# Fitting a minibinder to a Pop8-like domain

How can a helical binder cover greasy side chains while satisfying the polar groups beside them? Burying hydrocarbon is generally rewarding, but stripping water from a charge or a hydroxyl has a cost unless a new partner replaces it. A site on the ribonucleases P/MRP subunit Pop8-like domain-containing protein from Agaricomycetes poses this problem.

Target sequence: MPRKLSSSYRYIRFAVSPPSTDALLLRKLIQDALGQSFGLTSSHTYLDILSLSEDGTTLVIRIGSNDAPKLLAAVTASTASPRLSFVKDSTFLPALLCAEPLS

Starting minibinder, 88 residues: SVIRRLRNIQDIIVKALYLDLKEAENPEEFLEDYWREFRKYSSMPEIAEIEIELKRKLYRKLKENGFSEEEIKEIFGPMYREVILGLN

Predicted complex (target, then binder):
Amino acid sequence: MPRKLSSSYRYIRFAVSPPSTDALLLRKLIQDALGQSFGLTSSHTYLDILSLSEDGTTLVIRIGSNDAPKLLAAVTASTASPRLSFVKDSTFLPALLCAEPLS
Amino acid sequence: SVIRRLRNIQDIIVKALYLDLKEAENPEEFLEDYWREFRKYSSMPEIAEIEIELKRKLYRKLKENGFSEEEIKEIFGPMYREVILGLN
């Protein structure tokens, strides 16, 4: 088996609907979702917004590998708008942004 | 195409790579694994050009953030010489 890149962090790509180019809004939306699902302390989970497409349809975040499952569960359970829909995650960022299936 | 997409996101790649590199237990080994993964996306010769461009952007980001030449040389290991040859 080829050696895989290891990292304490993961990158997650979300589709954003309706489109939003407001990174602060999207950060708060995620933080609120975490708080709703897992309590106020979880709303302070560290995350980086790395990329938000110009048309506002694609969001890429960086989060600790141990926190990623909690974030995904919280976002999936949230009824807030814009809706963040999971597309793909990876420890290797080019895999999210340049892989053939961008749909 | 993969090549066009990679060229368009170089700054994002370097930002993420710098953040992960700072926390790596063995930065040189981390970078070696990273470039191995990077090369999987295309057999086109342009992939090698993008790789060196990314390495040079990472070098500049390390310098901007206060890393000494000795620290950078240790991080890049054998690839250090290739990286600095293209800097004018």

The binder's first helix lies against the target's strands and its helical residues Pro94, Leu97 and Cys98. The second helix meets target Leu5, Phe92, Pro94 and Ala95.

None of these binders has been made or assayed; all structures and binding effects are predictions. Each mutant is compared with the parent sequence, meaning the best design up to that point.

## 1. What does p.Leu19Phe do in the first helix?

It is predicted to destabilize the complex. Binder Leu19 rests against target Arg62 and hydrogen-bonds to it through the backbone. The mutant cannot be placed reliably, so its contacts are unknown, but a rigid ring may fit here less well than branched leucine. Leu19 stays.

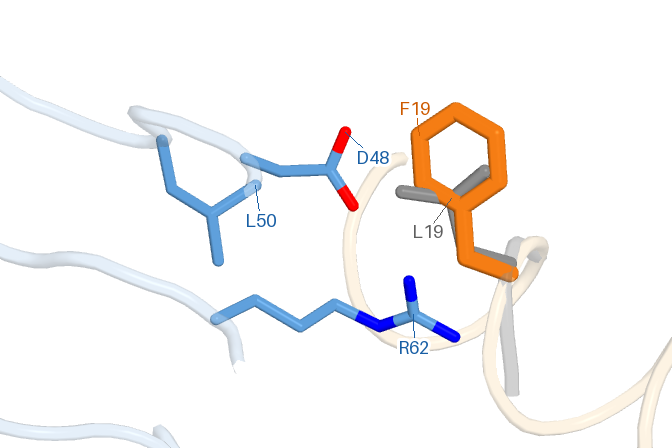
The p.Leu19Phe mutant is overlaid on the parent's pose near target Asp48, Leu50 and Arg62, with the old side chain gray, the new one orange and target residues blue. Here and below, any dashes link polar atoms that lie close in one sampled model; only those that persist from model to model count as bonds in the text.

## 2. How do p.Glu29Lys and p.Phe30Glu fare in the second helix?

Computed stability is essentially unchanged. Binder Glu29 only grazes target Arg3, while Phe30 leans on target Leu5, and neither replacement keeps a lasting contact. Binder Tyr34 now reaches target Pro94, which may compensate. Neither mutation is kept.

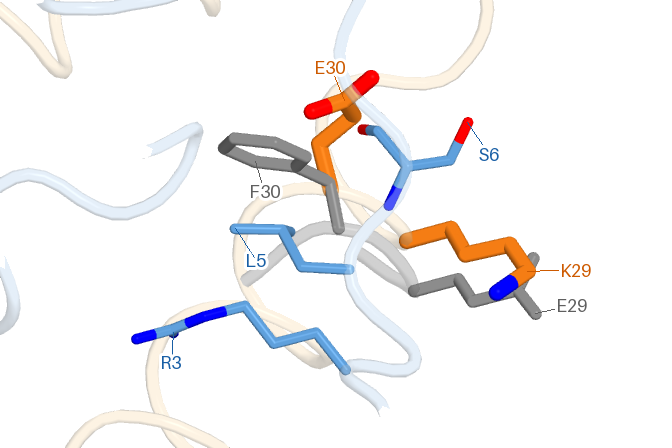
Mutations p.Phe30Glu and p.Glu29Lys appear with target Arg3, Leu5 and Ser6.

## 3. What follows from p.Arg5Leu with p.Glu23Trp?

This first-helix pair is computed to be unfavorable and is dropped. In the parent sequence, Arg5 touches target Cys98, and Glu23 lies against target Tyr9 and hydrogen-bonds to it. Tryptophan cannot accept that bond as a carboxylate does, but the mutant's placement is uncertain and either mutation could be responsible.

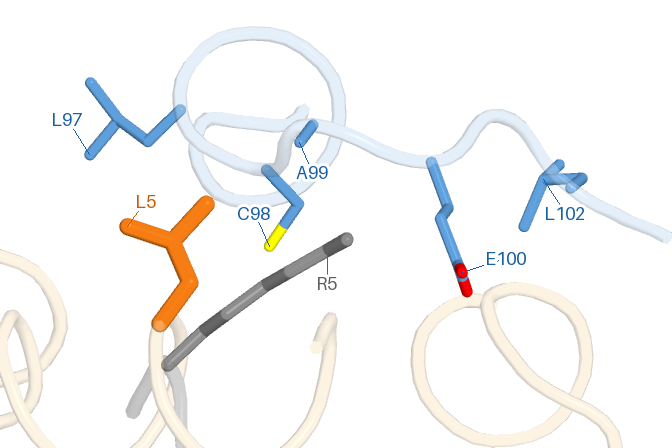
Mutation p.Arg5Leu is shown with target Leu97, Cys98, Ala99, Glu100 and Leu102.

## 4. What if p.Glu23Trp comes with p.Lys15Glu?

The pair is predicted to destabilize the complex, so the parent sequence stands. Binder Lys15, in the first helix, normally lies along target Leu50; the mutant has no dependable binding arrangement. Suspicion falls on Trp23, shared with the previous mutant, although it is never tried alone.

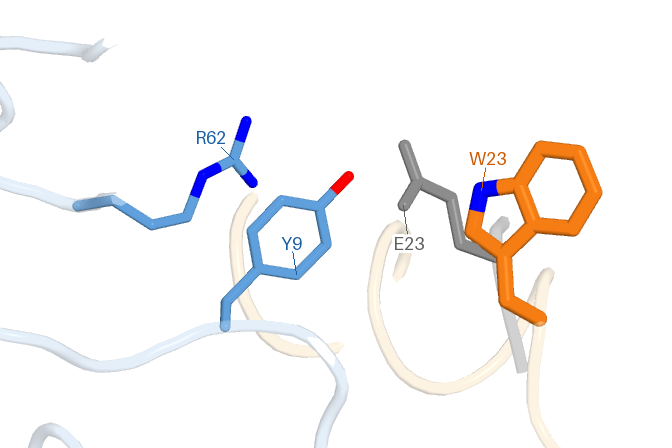
Mutation p.Glu23Trp sits beside target Tyr9 and Arg62.

## 5. How does p.Leu19Gln combine with p.Phe38Tyr?

The combination is computed to be unfavorable and is set aside. Both mutations add polarity where the binder meets the target: Leu19 at target Arg62, and second-helix Phe38 at target Phe92. Burying unpartnered polar groups may be costly, but there is no trustworthy structure to check.

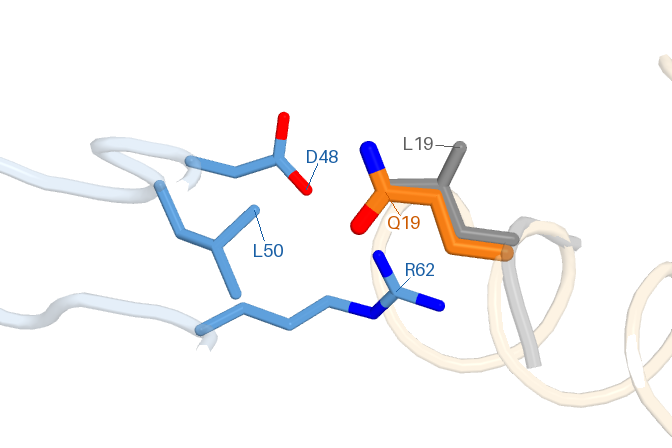
Mutation p.Leu19Gln is overlaid on the parent's pose beside target Asp48, Leu50 and Arg62.

## 6. What is the effect of p.Tyr34Met?

A less stable complex is predicted. From the second helix, binder Tyr34 spans the target's loop residues Leu5 and Phe92. Slender methionine may cover them less well than a broad ring, though the mutant's contacts are unresolved. Tyr34 remains.

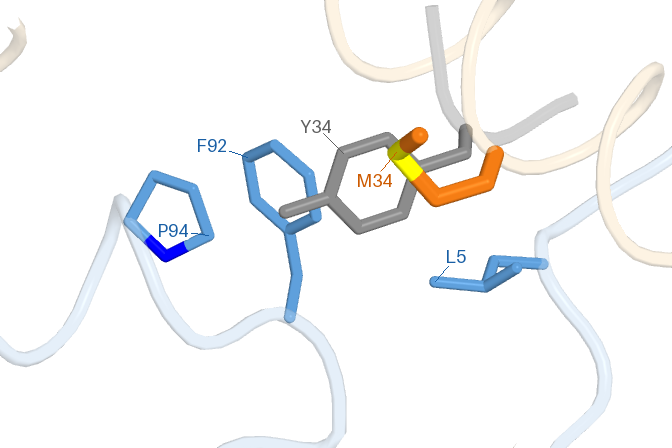
Target Leu5, Phe92 and Pro94 accompany p.Tyr34Met.

## 7. What is the effect of p.Tyr41Leu?

It is predicted to stabilize the complex. Like tyrosine, this second-helix leucine touches target Phe92, Pro94 and Ala95, though it forfeits a hydrogen bond to the Ala95 backbone. Binder Glu29 and Tyr34 also settle against target Arg3 and Pro94, respectively. An aliphatic side chain may let the helix sit better, outweighing the lost bond. Leu41 joins the parent sequence.

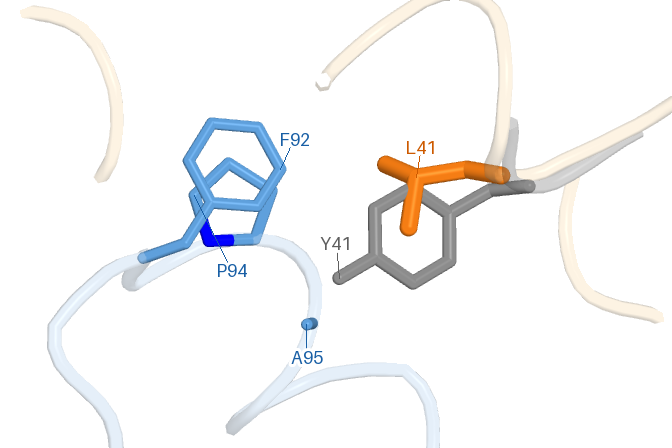
Mutation p.Tyr41Leu appears with target Phe92, Pro94 and Ala95.

## 8. How does p.Asp33Tyr fare?

It is computed to be about neutral and is not retained. This second-helix position trades contact with target Leu5 for target Lys4, while binder Glu29 loses its packing against target Arg3. The gains and losses may simply cancel.

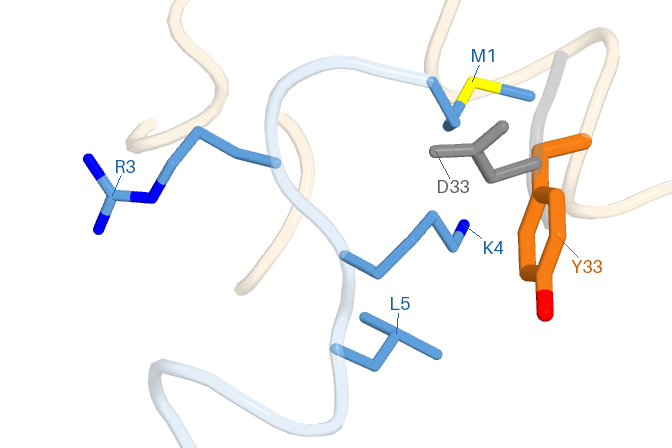
Mutation p.Asp33Tyr is drawn with target Met1, Arg3, Lys4 and Leu5.

## 9. What does p.Leu6Ala do in the first helix?

The change is computed to be unfavorable. Binder Leu6 reaches target Cys98, whereas alanine makes no consistent contact. Binder Arg5 also leaves Cys98, and a new contact between binder Ile13 and target Leu97 apparently cannot make up the difference. Leu6 stays.

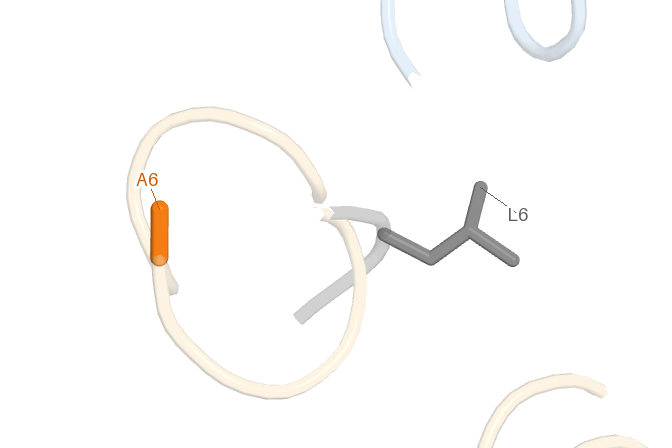
Mutation p.Leu6Ala is shown with the parent overlaid on the new pose and no target residue near enough to draw.

## 10. What follows from p.Arg5Phe with p.Glu37Tyr?

Together they are predicted to destabilize the complex, and neither is kept. Binder position 5 adds target Leu97 to its Cys98 contact. In the second helix, Tyr37 retains target Leu5 and Phe92, reaches Lys4 and hydrogen-bonds to the Leu5 backbone. The backbone of binder Ala16 also bonds to target Tyr11. These added contacts do not explain the outcome.

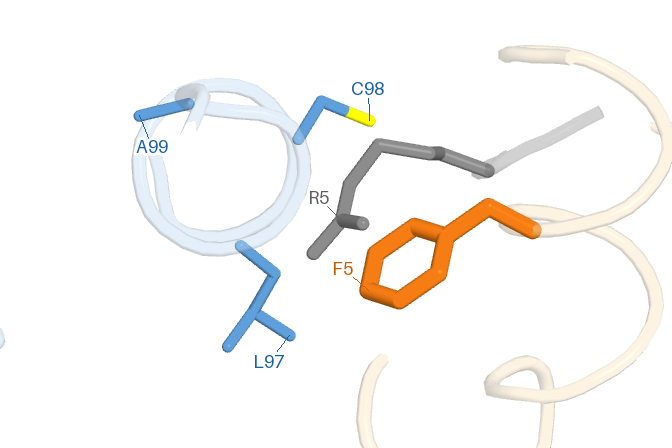
Mutation p.Arg5Phe lies beside target Leu97, Cys98 and Ala99.

## 11. How does p.Leu19Met combine with p.Leu41Asp?

The pair is computed to be strongly unfavorable and is discarded. No reliable placement emerges. Aspartate would hold a charge close to target Phe92, Pro94 and Ala95, where leucine offers hydrocarbon. That is plausibly costly, but replacing binder Leu19 beside target Arg62 may also contribute.

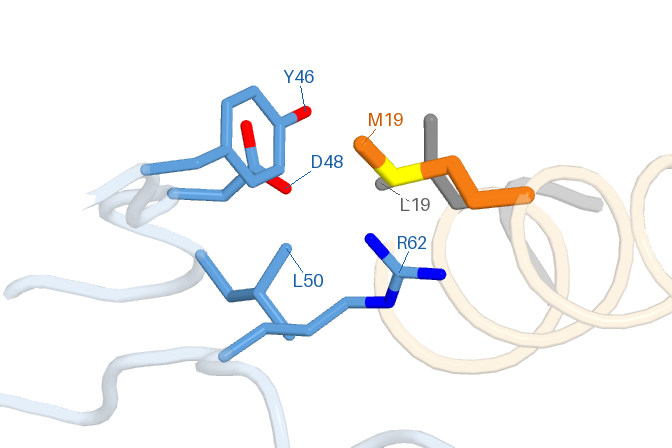
Mutation p.Leu19Met appears with target Tyr46, Asp48, Leu50 and Arg62.

## 12. What happens with p.Leu6Val?

Predicted stability holds about level, so Leu6 remains. Valine preserves the contact with target Cys98 that alanine loses, suggesting it is large enough. Elsewhere in the binder, Ile9 gains target Cys98, the Ala16 backbone bonds to target Tyr11, and Leu41 loses target Ala95.

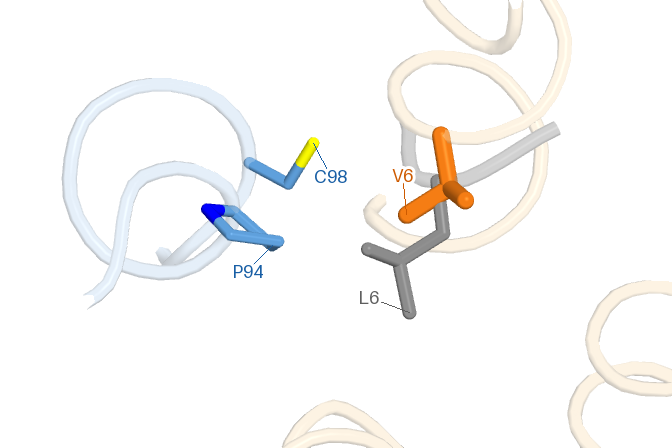
Target Pro94 and Cys98 accompany p.Leu6Val.

## 13. What does p.Ala16Val do in the first helix?

It is predicted to destabilize the complex and is dropped. Binder Ala16 faces Tyr11 on a target strand. Valine also reaches target Leu50 and Leu93, but binder Leu19 and Phe38 lose their packing against target Arg62 and Pro94, respectively. The extra bulk may prop the surfaces apart.

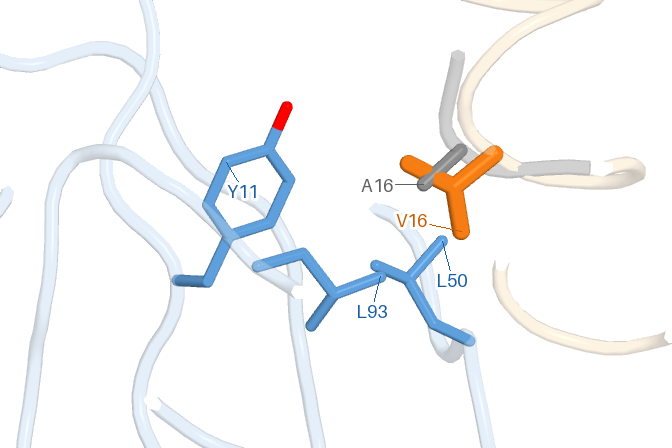
Mutation p.Ala16Val is drawn with target Tyr11, Leu50 and Leu93.

## 14. How does p.Ala16Met fare?

It is computed to be strongly unfavorable. Methionine extends beyond target Tyr11 to Arg62 and Leu93, the binder shifts, and its Phe38 leaves target Pro94. Crowding again seems likely, and the parent sequence is unchanged.

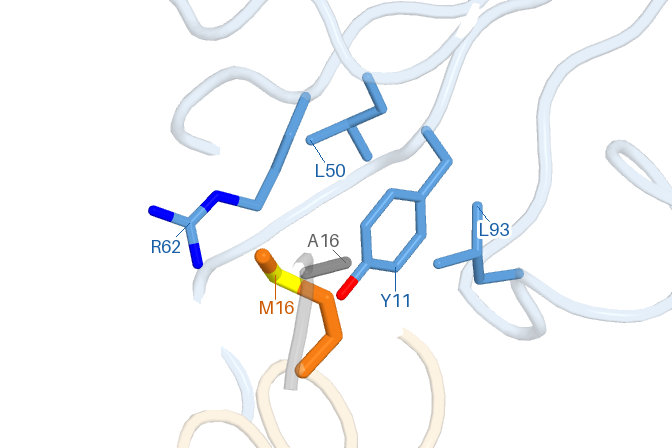
Mutation p.Ala16Met appears with target Tyr11, Leu50, Arg62 and Leu93.

## 15. What happens with p.Ala16Gly?

Glycine is predicted to stabilize the complex. Alanine's packing against target Tyr11 gives way to a hydrogen bond from the binder backbone, and binder Arg5 gains a salt bridge to target Glu100. That hydrogen bond also appears in mutants that bring no improvement, so relief of crowding may matter more, consistent with valine and methionine. Gly16 is carried forward.

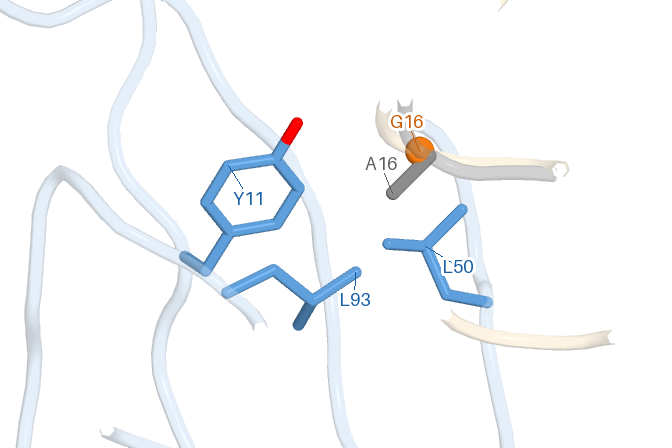
Mutation p.Ala16Gly is shown with target Tyr11, Leu50 and Leu93.

## 16. What follows from p.Ile9Gln with p.Leu41Arg?

The pair is computed to be favorable, and both mutations are kept. In the first helix, Gln9 preserves isoleucine's contact with target Leu97 and adds a hydrogen bond to its backbone. Binder Arg41 still covers target Phe92, Pro94 and Ala95; unlike aspartate, it may offer a hydrocarbon stem while keeping its charge in water. Binder Leu6 and Ile13 gain contacts with target Pro94 and Leu97, respectively. Neither mutation can be credited alone.

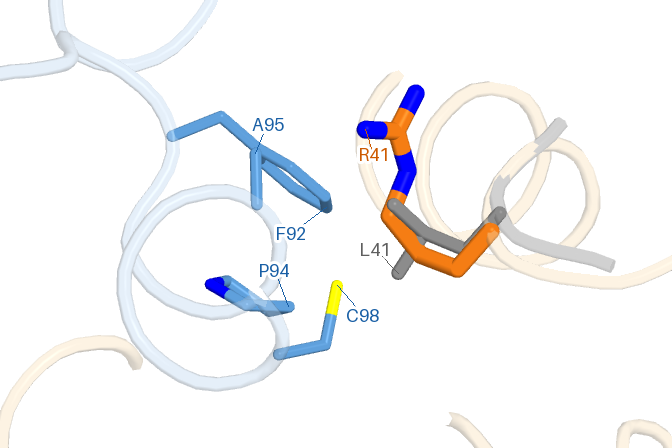
Mutation p.Leu41Arg appears with target Phe92, Pro94, Ala95 and Cys98.

## What this target asks of a binder

The best design overall carries p.Ile9Gln, p.Ala16Gly and p.Tyr41Arg. Its interface is confidently modelled, and its complex is predicted to be far more stable than the starting one.

Final sequence: SVIRRLRNQQDIIVKGLYLDLKEAENPEEFLEDYWREFRKRSSMPEIAEIEIELKRKLYRKLKENGFSEEEIKEIFGPMYREVILGLN

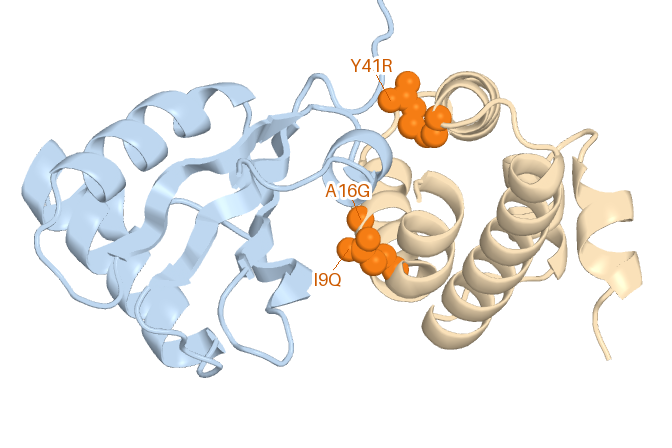
The final complex shows the target in pale blue and the binder in pale orange, with side chains that differ from the start as orange spheres.

Against the target's strands, the predictions favor glycine at binder position 16, facing target Tyr11, and leucine at 19, against target Asp48 and Arg62. Binder carboxylates supply polar partners: Asp20 for target Tyr11 and Arg62, and Glu23 for target Tyr9.

Around target Leu97, Cys98 and Glu100, they favor leucine or valine at binder position 6, with Arg5 and Gln9 bonding to the target backbone in the best design. Over target Phe92 and Pro94, they favor aromatic Tyr34 and a flexible hydrocarbon stretch at 41, from leucine or, alongside Gln9, arginine. Binder positions 29, 30 and 33 appear more tolerant.

The predictions argue against bulk at 16, alanine at 6, phenylalanine at 19 and methionine at 34. Trp23 and Asp41 are suspect, though only from paired mutations.